# Side-chain chemistry of a minibinder against Campylobacter lysozyme

This site on Campylobacter lysozyme mixes hydrophobic side chains with charged residues and exposed backbone at the ends of helices. A binder has to cover the nonpolar surface while compensating the polar groups for the water they lose. Variants of a 63-residue minibinder met this problem one replacement at a time, each made from and compared with the current lead, the best design up to that point. All structures and binding effects described here are computed predictions and may not hold in an experiment.

Target sequence: MSLKDSIKENEGFRDRAYKDTLGNDTIGYGFLVSALEDDELEFNGGFIEPMSEEIADKILDLKLEKLRIELLKKLSWISSLELSLQEALLEMAYQLGVPKMLGFKNTLECIRLGDFTQAIINLKASLWYKQTPKRVGNLIKALV

Starting binder sequence: QPAGNLTPEERIALIRLAWRDYKNNPGMSRETFRERIRALLLADDPAAAALAREVLDEAERSQ

Backbone model:
């Protein structure tokens, strides 16, 4: 399953804005409306909604490109990992945002050092795992 | 303790993963590897204990 396919499955698709579990306006494949940027909205003529699946796919590509650049600036060692693990970490960043992902200091250090056993133990003990076990399961699969 | 929240199958899988981590990571000390293995053991899981002994013995021989 590709990174995009995993995100699409986890987020689902909506062509009009809706409230996520935290009450935030959301559209497309889990895009926070407040986080849609001008170069992303250009795919949709500058409008937020309605947003077709084709347009949402283009926006997702651009968001993932930007996210990869940001993530590697903060955690350059990720580029040395197996590609499947790099993609799983990019998916983590997509779900949580980079600032919240960086708060997983002990887990990220374990991954950097190649201590994948301890990384998995830390993940299974996290609130993130309790709240979204399937999504964390994707990262765990990439560590095995 | 994290071992108690794991199934027997998960403990076996994580012991094997810890052995792979150790073999693949020259920076991991034998002491750290032993700590990872010991954290996965329960008194009522003799299969995990047997695998743990096997990989710890192998680590002793890998000078």
């Amino acid at each position: 399953m590709s990174l995009k396919d995993s995100i699409k499955e986890n987020e689902g698709f909506r062509d009009r804005a809706y409230k996520d579990t935290l009450g935030n306006d959301t559209i497309g494949y889990g895009f926070l409306v407040s986080a849609l940027e001008d170069d992303e909205l250009e795919f949709n003529g500058g409008f937020i909604e309605p947003m077709s699946e084709e347009i949402a796919d283009k926006i997702l590509d651009l968001k993932l490109e930007k996210l990869r650049i940001e993530l590697l600036k903060k955690l350059s060692w990720i580029s040395s990992l197996e590609l499947s693990l790099q993609e799983a970490l990019l998916e983590m960043a997509y779900q949580l945002g980079v600032p919240k992902m960086l708060g997983f200091k002990n887990t990220l250090e374990c991954i950097r050092l190649g201590d994948f056993t301890q990384a998995i133990i830390n993940l299974k003990a996290s609130l993130w795992y309790k709240q979204t076990p399937k999504r964390v399961g994707n990262l765990i699969k990439a560590l095995v | 303790q994290p071992a108690g929240n794991l199934t027997p199958e998960e403990r076996i899988a994580l012991i094997r993963l810890a052995w792979r981590d150790y073999k693949n990571n020259p920076g991991m000390s034998r002491e750290t590897f032993r700590e990872r293995i010991r954290a996965l053991l329960l008194a009522d899981d003799p299969a995990a204990a047997a695998l743990a002994r096997e990989v710890l013995d192998e680590a002793e021989r890998s000078q």

## 1. R36K

R36K was predicted to impair binding. Arg36, in the binder's second helix, had formed a salt bridge with target Asp115 and rested against both Asp115 and Gln118. The lysine variant could not be placed reliably, which suggested that positive charge alone did not reproduce what arginine supplied.

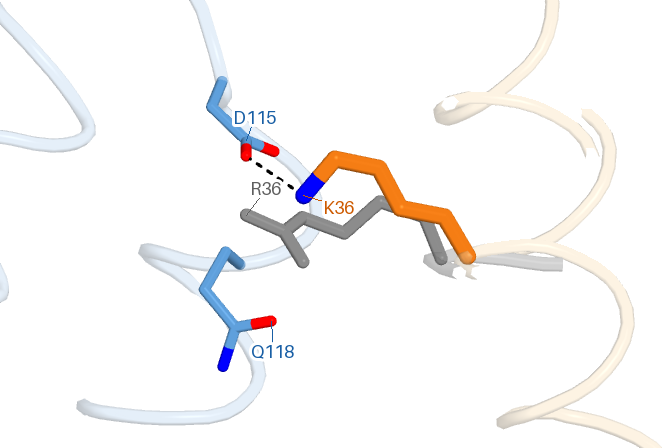
R36K beside target Asp115 and Gln118, with the old side chain in gray, the new one in orange and target residues in blue. These views use one predicted model apiece and draw its polar contacts as dashes; a bond that most other predictions lack is treated as absent in the text.

## 2. D21N

With D21N, the modelled interaction became much weaker. Asp21, in the binder's first helix, had hydrogen-bonded to the backbone of target Phe116 and Thr117 and to the Thr117 side chain, despite lying near the like charge of Asp115. Asparagine gave no dependable binding geometry. Those hydrogen bonds probably needed a carboxylate enough to outweigh any repulsion.

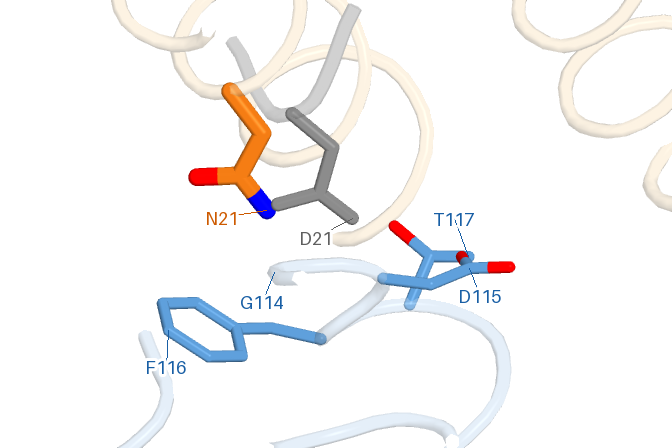
D21N with target Gly114, Asp115, Phe116 and Thr117.

## 3. E10D

The E10D replacement weakened the modelled interaction. Aspartate kept the salt bridge from the first helix to target Lys124, but binder Leu17 lost contact with target Val144. Reaching the lysine with a shorter side chain may have shifted the helix.

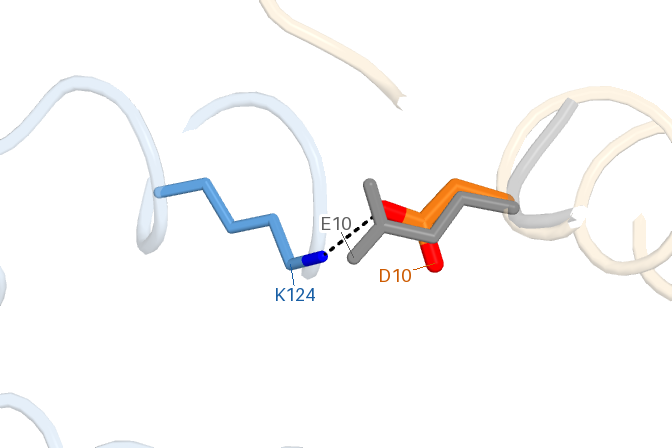
E10D beside target Lys124.

## 4. D21E

D21E was predicted to impair binding severely. Glutamate preserved the charge but added a methylene group, and the binder's placement became uncertain. Together with D21N, this implied that the hydrogen bonds to target Phe116 and Thr117 depended on both charge and reach.

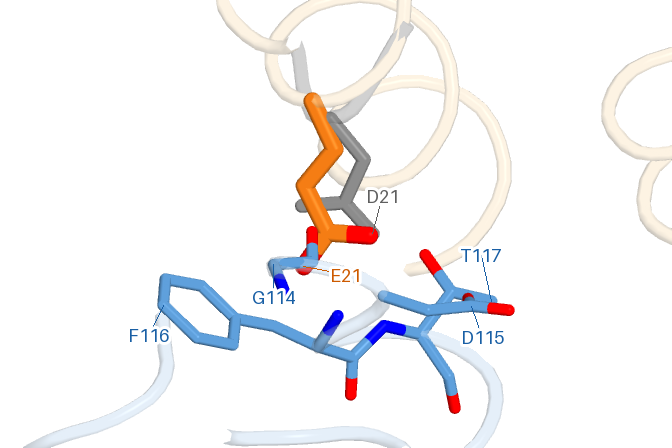
D21E overlaid on the earlier design's pose, with target Gly114, Asp115, Phe116 and Thr117.

## 5. T32E

The modelled interaction was far weaker with T32E. Thr32, in the binder's second helix, had only grazed target Asp115, and the variant yielded no convincing complex. A further carboxylate near that aspartate plausibly caused repulsion.

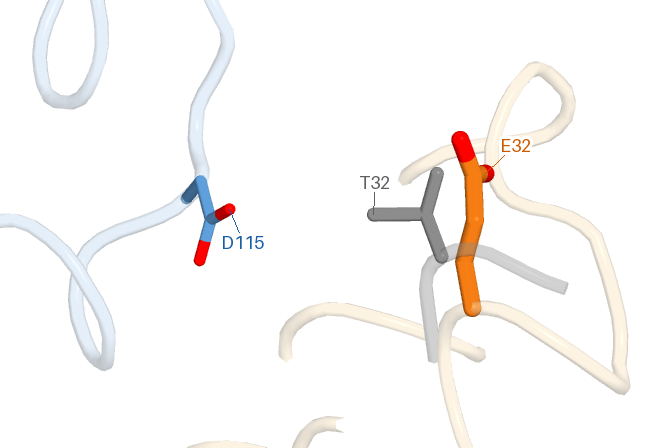
T32E near target Asp115.

## 6. T7D

T7D left predicted binding essentially unchanged. Neither threonine nor aspartate made lasting contact with the target from this binder loop, consistent with a tolerant position. The replacement was not kept.

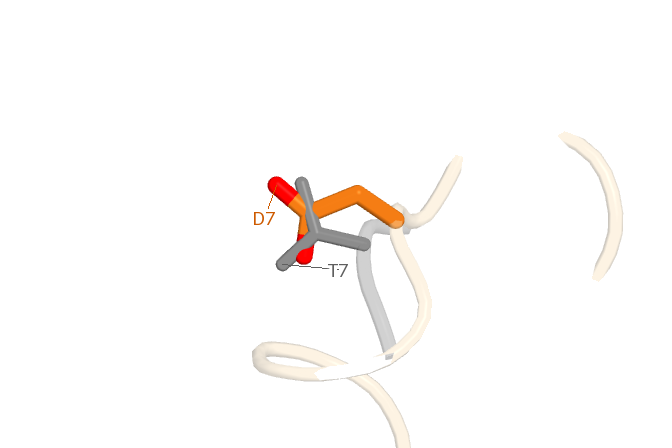
T7D, with no target residue close enough to draw.

## 7. A43P

A43P was predicted to improve binding, and the variant became the current lead. Neither residue at this binder loop position engaged the target steadily, and binder Leu17 lost its contact with target Val144, so the contacts did not explain the gain. Proline may have stiffened the loop in a useful shape.

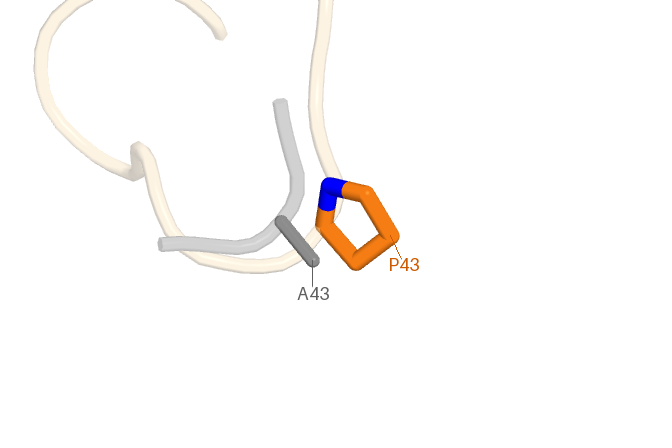
A43P, with no target residue within drawing range.

## 8. L17W

L17W made the modelled interaction much weaker. In the current lead, Leu17 of the first helix lay against target Phe116. No reliable arrangement emerged with tryptophan, whose large, rigid indole probably did not fit the space leucine had occupied.

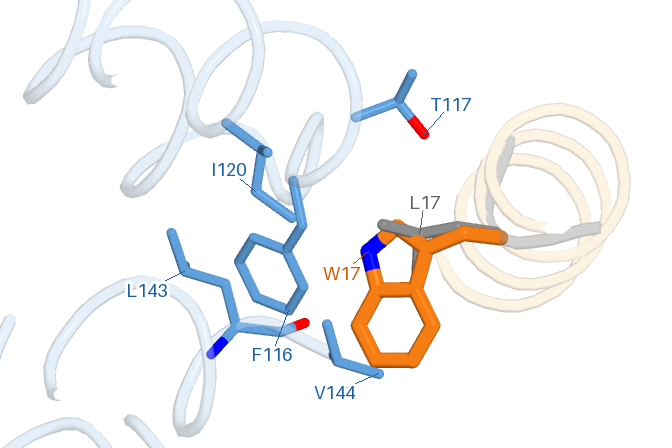
L17W superimposed on the earlier design's pose, with target Phe116, Thr117, Ile120, Leu143 and Val144.

## 9. P2W

Binding was predicted to be impaired by P2W. Pro2, in the binder's N-terminal loop, had just brushed target Ile121, whereas tryptophan settled against it. The fuller hydrophobic contact did not account for the loss, and its cause remained unclear.

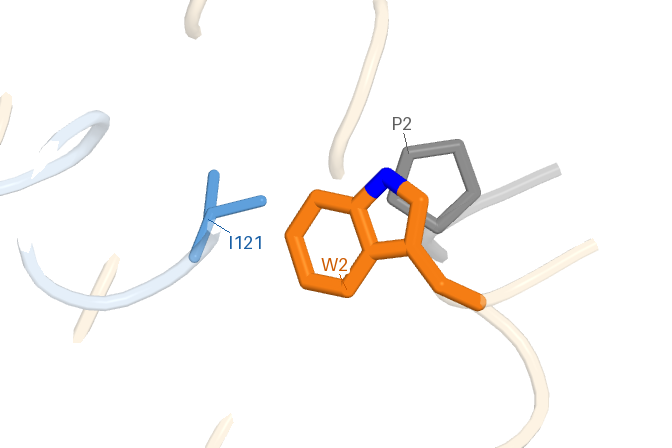
P2W next to target Ile121.

## 10. R20D

R20D sharply weakened the modelled interaction. From the first helix, binder Arg20 had donated a hydrogen bond to the backbone of target Leu143. The variant had no well-defined position on the target. Aspartate is short and cannot donate that bond, and its charge likely suited a backbone carbonyl poorly.

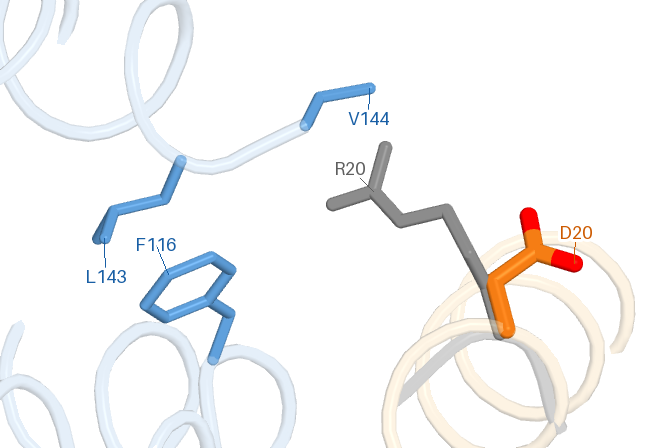
R20D laid over the earlier design's pose, with target Phe116, Leu143 and Val144.

## 11. G4E

With G4E the modelled interaction grew stronger, and the replacement joined A43P in the current lead. Neither glycine nor glutamate touched the target consistently from the N-terminal loop. A change in loop flexibility or longer-range electrostatics was possible, but no direct contact explained the result.

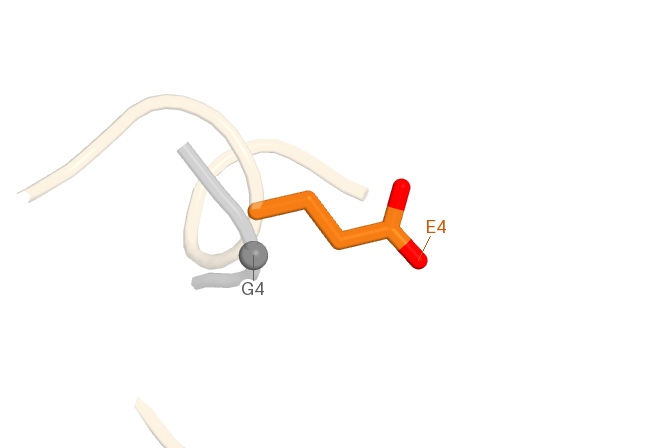
G4E, with no target residue near enough to show.

## 12. N25Y

N25Y was predicted to impair binding greatly. Asn25, in the loop after the binder's first helix, had hydrogen-bonded to the backbone of target Leu113. Tyrosine left the complex poorly defined, perhaps because its ring could not fit where the compact amide had approached the backbone.

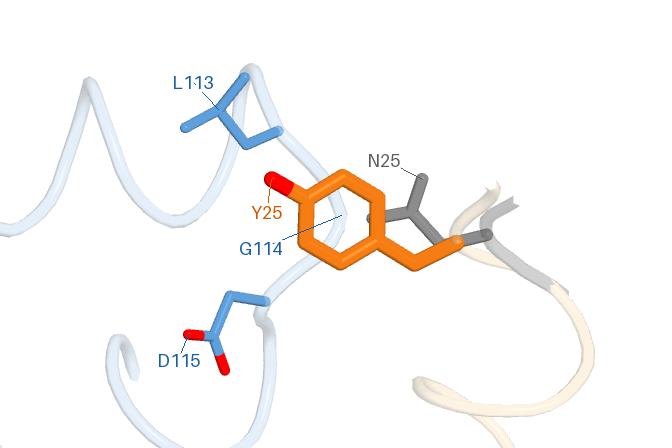
N25Y with target Leu113, Gly114 and Asp115.

## 13. L17M

The modelled interaction became far weaker with L17M. Leucine had contacted target Phe116, while methionine reached Ile120, Leu143 and Val144 as well, so lost contact was not the explanation. Leucine's compact, branched shape may have suited this patch better than a longer chain that is costlier to hold still.

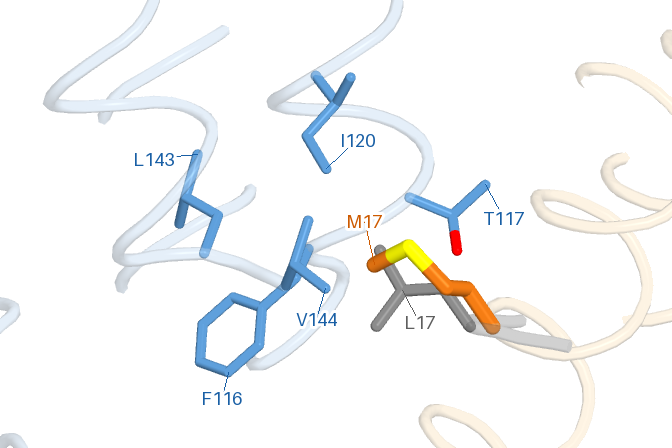
L17M among target Phe116, Thr117, Ile120, Leu143 and Val144.

## 14. E10I

E10I was predicted to impair binding heavily. Isoleucine could not form the salt bridge that binder Glu10 had made with target Lys124, and no trustworthy binding mode was found. Since aspartate had kept the bridge and cost less, negative charge appeared to be the first requirement here and length the second.

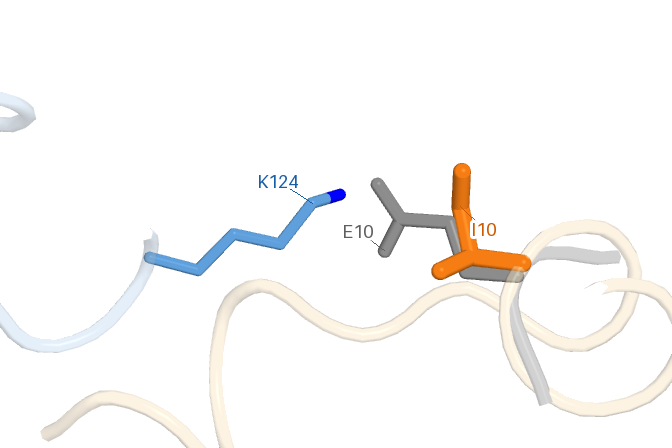
E10I overlaid on the earlier design's pose, beside target Lys124.

## 15. L6F

L6F strengthened the modelled interaction and was carried forward with G4E and A43P. Leu6, in the binder's N-terminal loop, had only skimmed target Lys124, whereas phenylalanine lay against Ile120, Ile121 and Lys124. Its flat ring probably covered the isoleucines and the lysine's hydrocarbon stem more fully.

Elsewhere, binder Asn5 gained a backbone hydrogen bond to target Lys124 and binder Leu17 regained target Val144, although binder Leu14 lost contact with target Thr117.

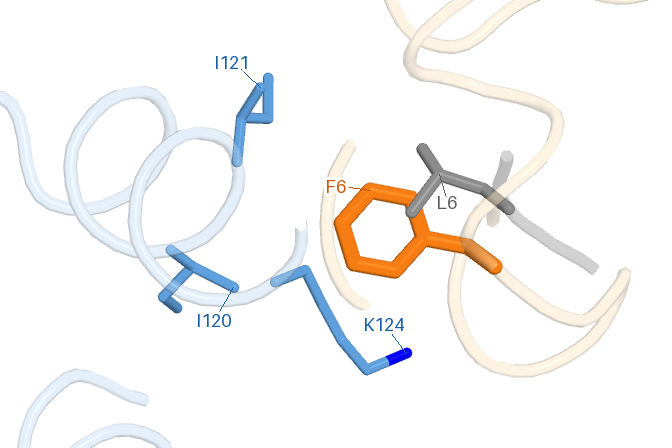
L6F with target Ile120, Ile121 and Lys124.

## 16. T32Y

Predicted binding stayed about the same with T32Y, which was not retained. Where threonine had scarcely reached target Asp115, tyrosine leaned on it and formed a hydrogen bond. Binder Arg36, however, lost its salt bridge and packing with that aspartate, so one interaction seemed to have been traded for another.

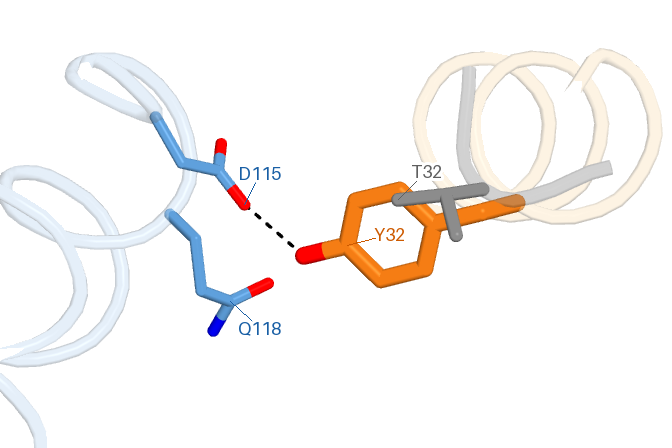
T32Y near target Asp115 and Gln118.

## 17. R36K

R36K, now made in the lead carrying G4E+L6F+A43P, weakened the modelled interaction. Lysine kept the salt bridge to target Asp115 but lacked arginine's packing against Asp115 and Gln118 and its hydrogen bond to Gln118. Binder Met28 also lost contact with Asp115. Arginine's broad guanidinium group appeared better able to serve both target residues at once.

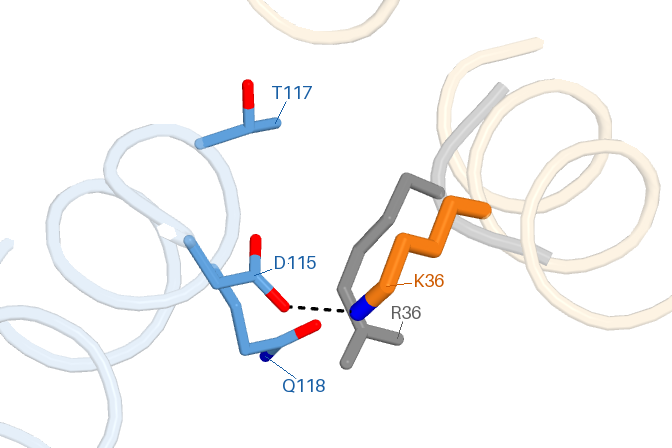
R36K with target Asp115, Thr117 and Gln118.

## 18. R36W

A much weaker modelled interaction followed R36W. The contacts of binder Arg36 with target Asp115 and Gln118 gave way to an uncertain placement. Tryptophan removed the positive charge and added rigid bulk, either of which could explain why it fared worse than lysine.

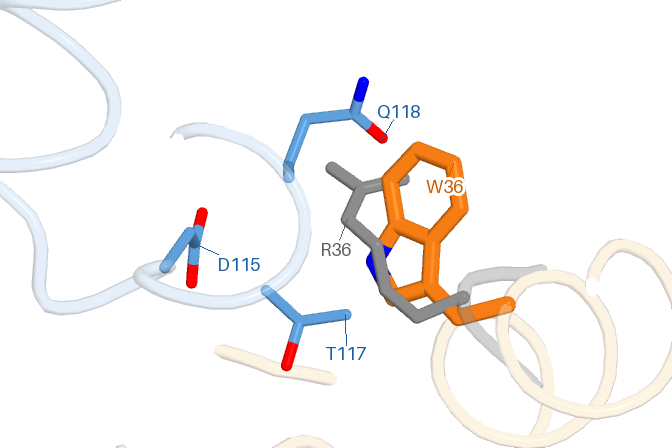
R36W beside target Asp115, Thr117 and Gln118.

## 19. L17Y

L17Y was predicted to impair binding severely. Binder Leu17 had nestled against target Phe116 and Val144, and the tyrosine variant could not be positioned with confidence. Its ring may have crowded this hydrophobic patch while also bringing in a polar hydroxyl.

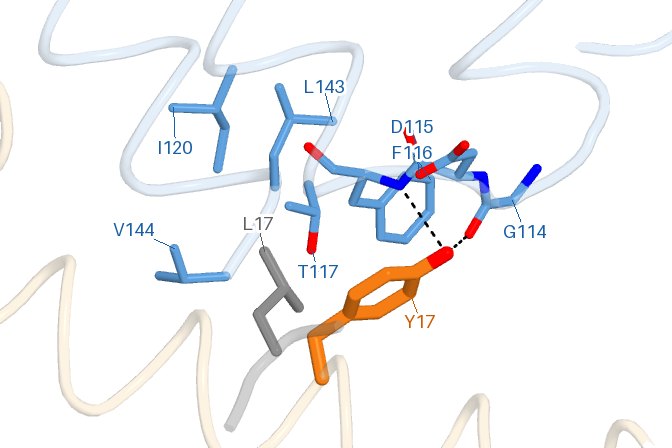
L17Y with target Gly114, Asp115, Phe116, Thr117, Ile120, Leu143 and Val144.

## The resulting design and the target's preferences

The best design overall was G4E+L6F+A43P. It was predicted to bind far better than the starting binder, and its interface was modelled with confidence.

Final binder sequence: QPAENFTPEERIALIRLAWRDYKNNPGMSRETFRERIRALLLPDDPAAAALAREVLDEAERSQ

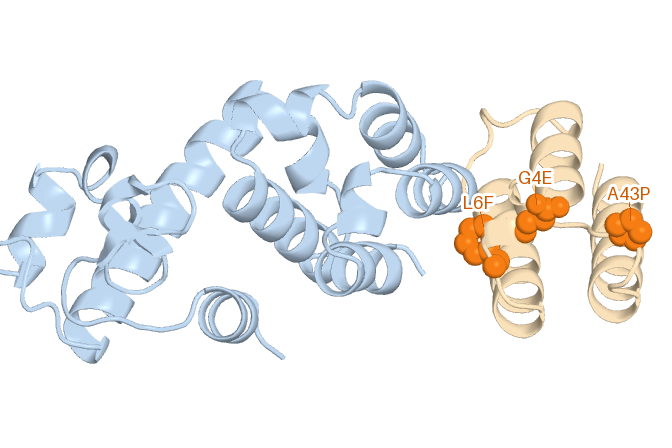
The whole final complex, with the target in pale blue, the binder in pale orange and side chains that differ from the start as orange spheres.

The predictions favored closely matched polar groups. Binder position 21 needed aspartate for its hydrogen bonds to target Phe116 and Thr117. Glutamate was preferred at position 10, opposite target Lys124, and arginine at position 36, opposite target Asp115 and Gln118. Binder Arg20 bonded to the target backbone at Leu143 and Val144, and binder Asn25 did so at Leu113, though each was compared with only one very different residue.

For the hydrophobic surface, the models favored leucine at position 17, against target Phe116 and Val144, and phenylalanine at position 6, over target Ile120, Ile121 and Lys124. Binder Pro2, Leu14, Ala18, Met28 and Leu40 completed the packing. Away from the contact surface, Glu4 and Pro43 in the binder's loops improved predicted binding for reasons that remained uncertain.

The predictions argued against aromatic residues or methionine at position 17, acids at positions 20 and 32, large rings at positions 2, 25 and 36, and loss of charge at position 10. Even conservative replacements at positions 10, 21 and 36 weakened the modelled interaction, suggesting that this target rewards the length and shape of a side chain as well as its charge.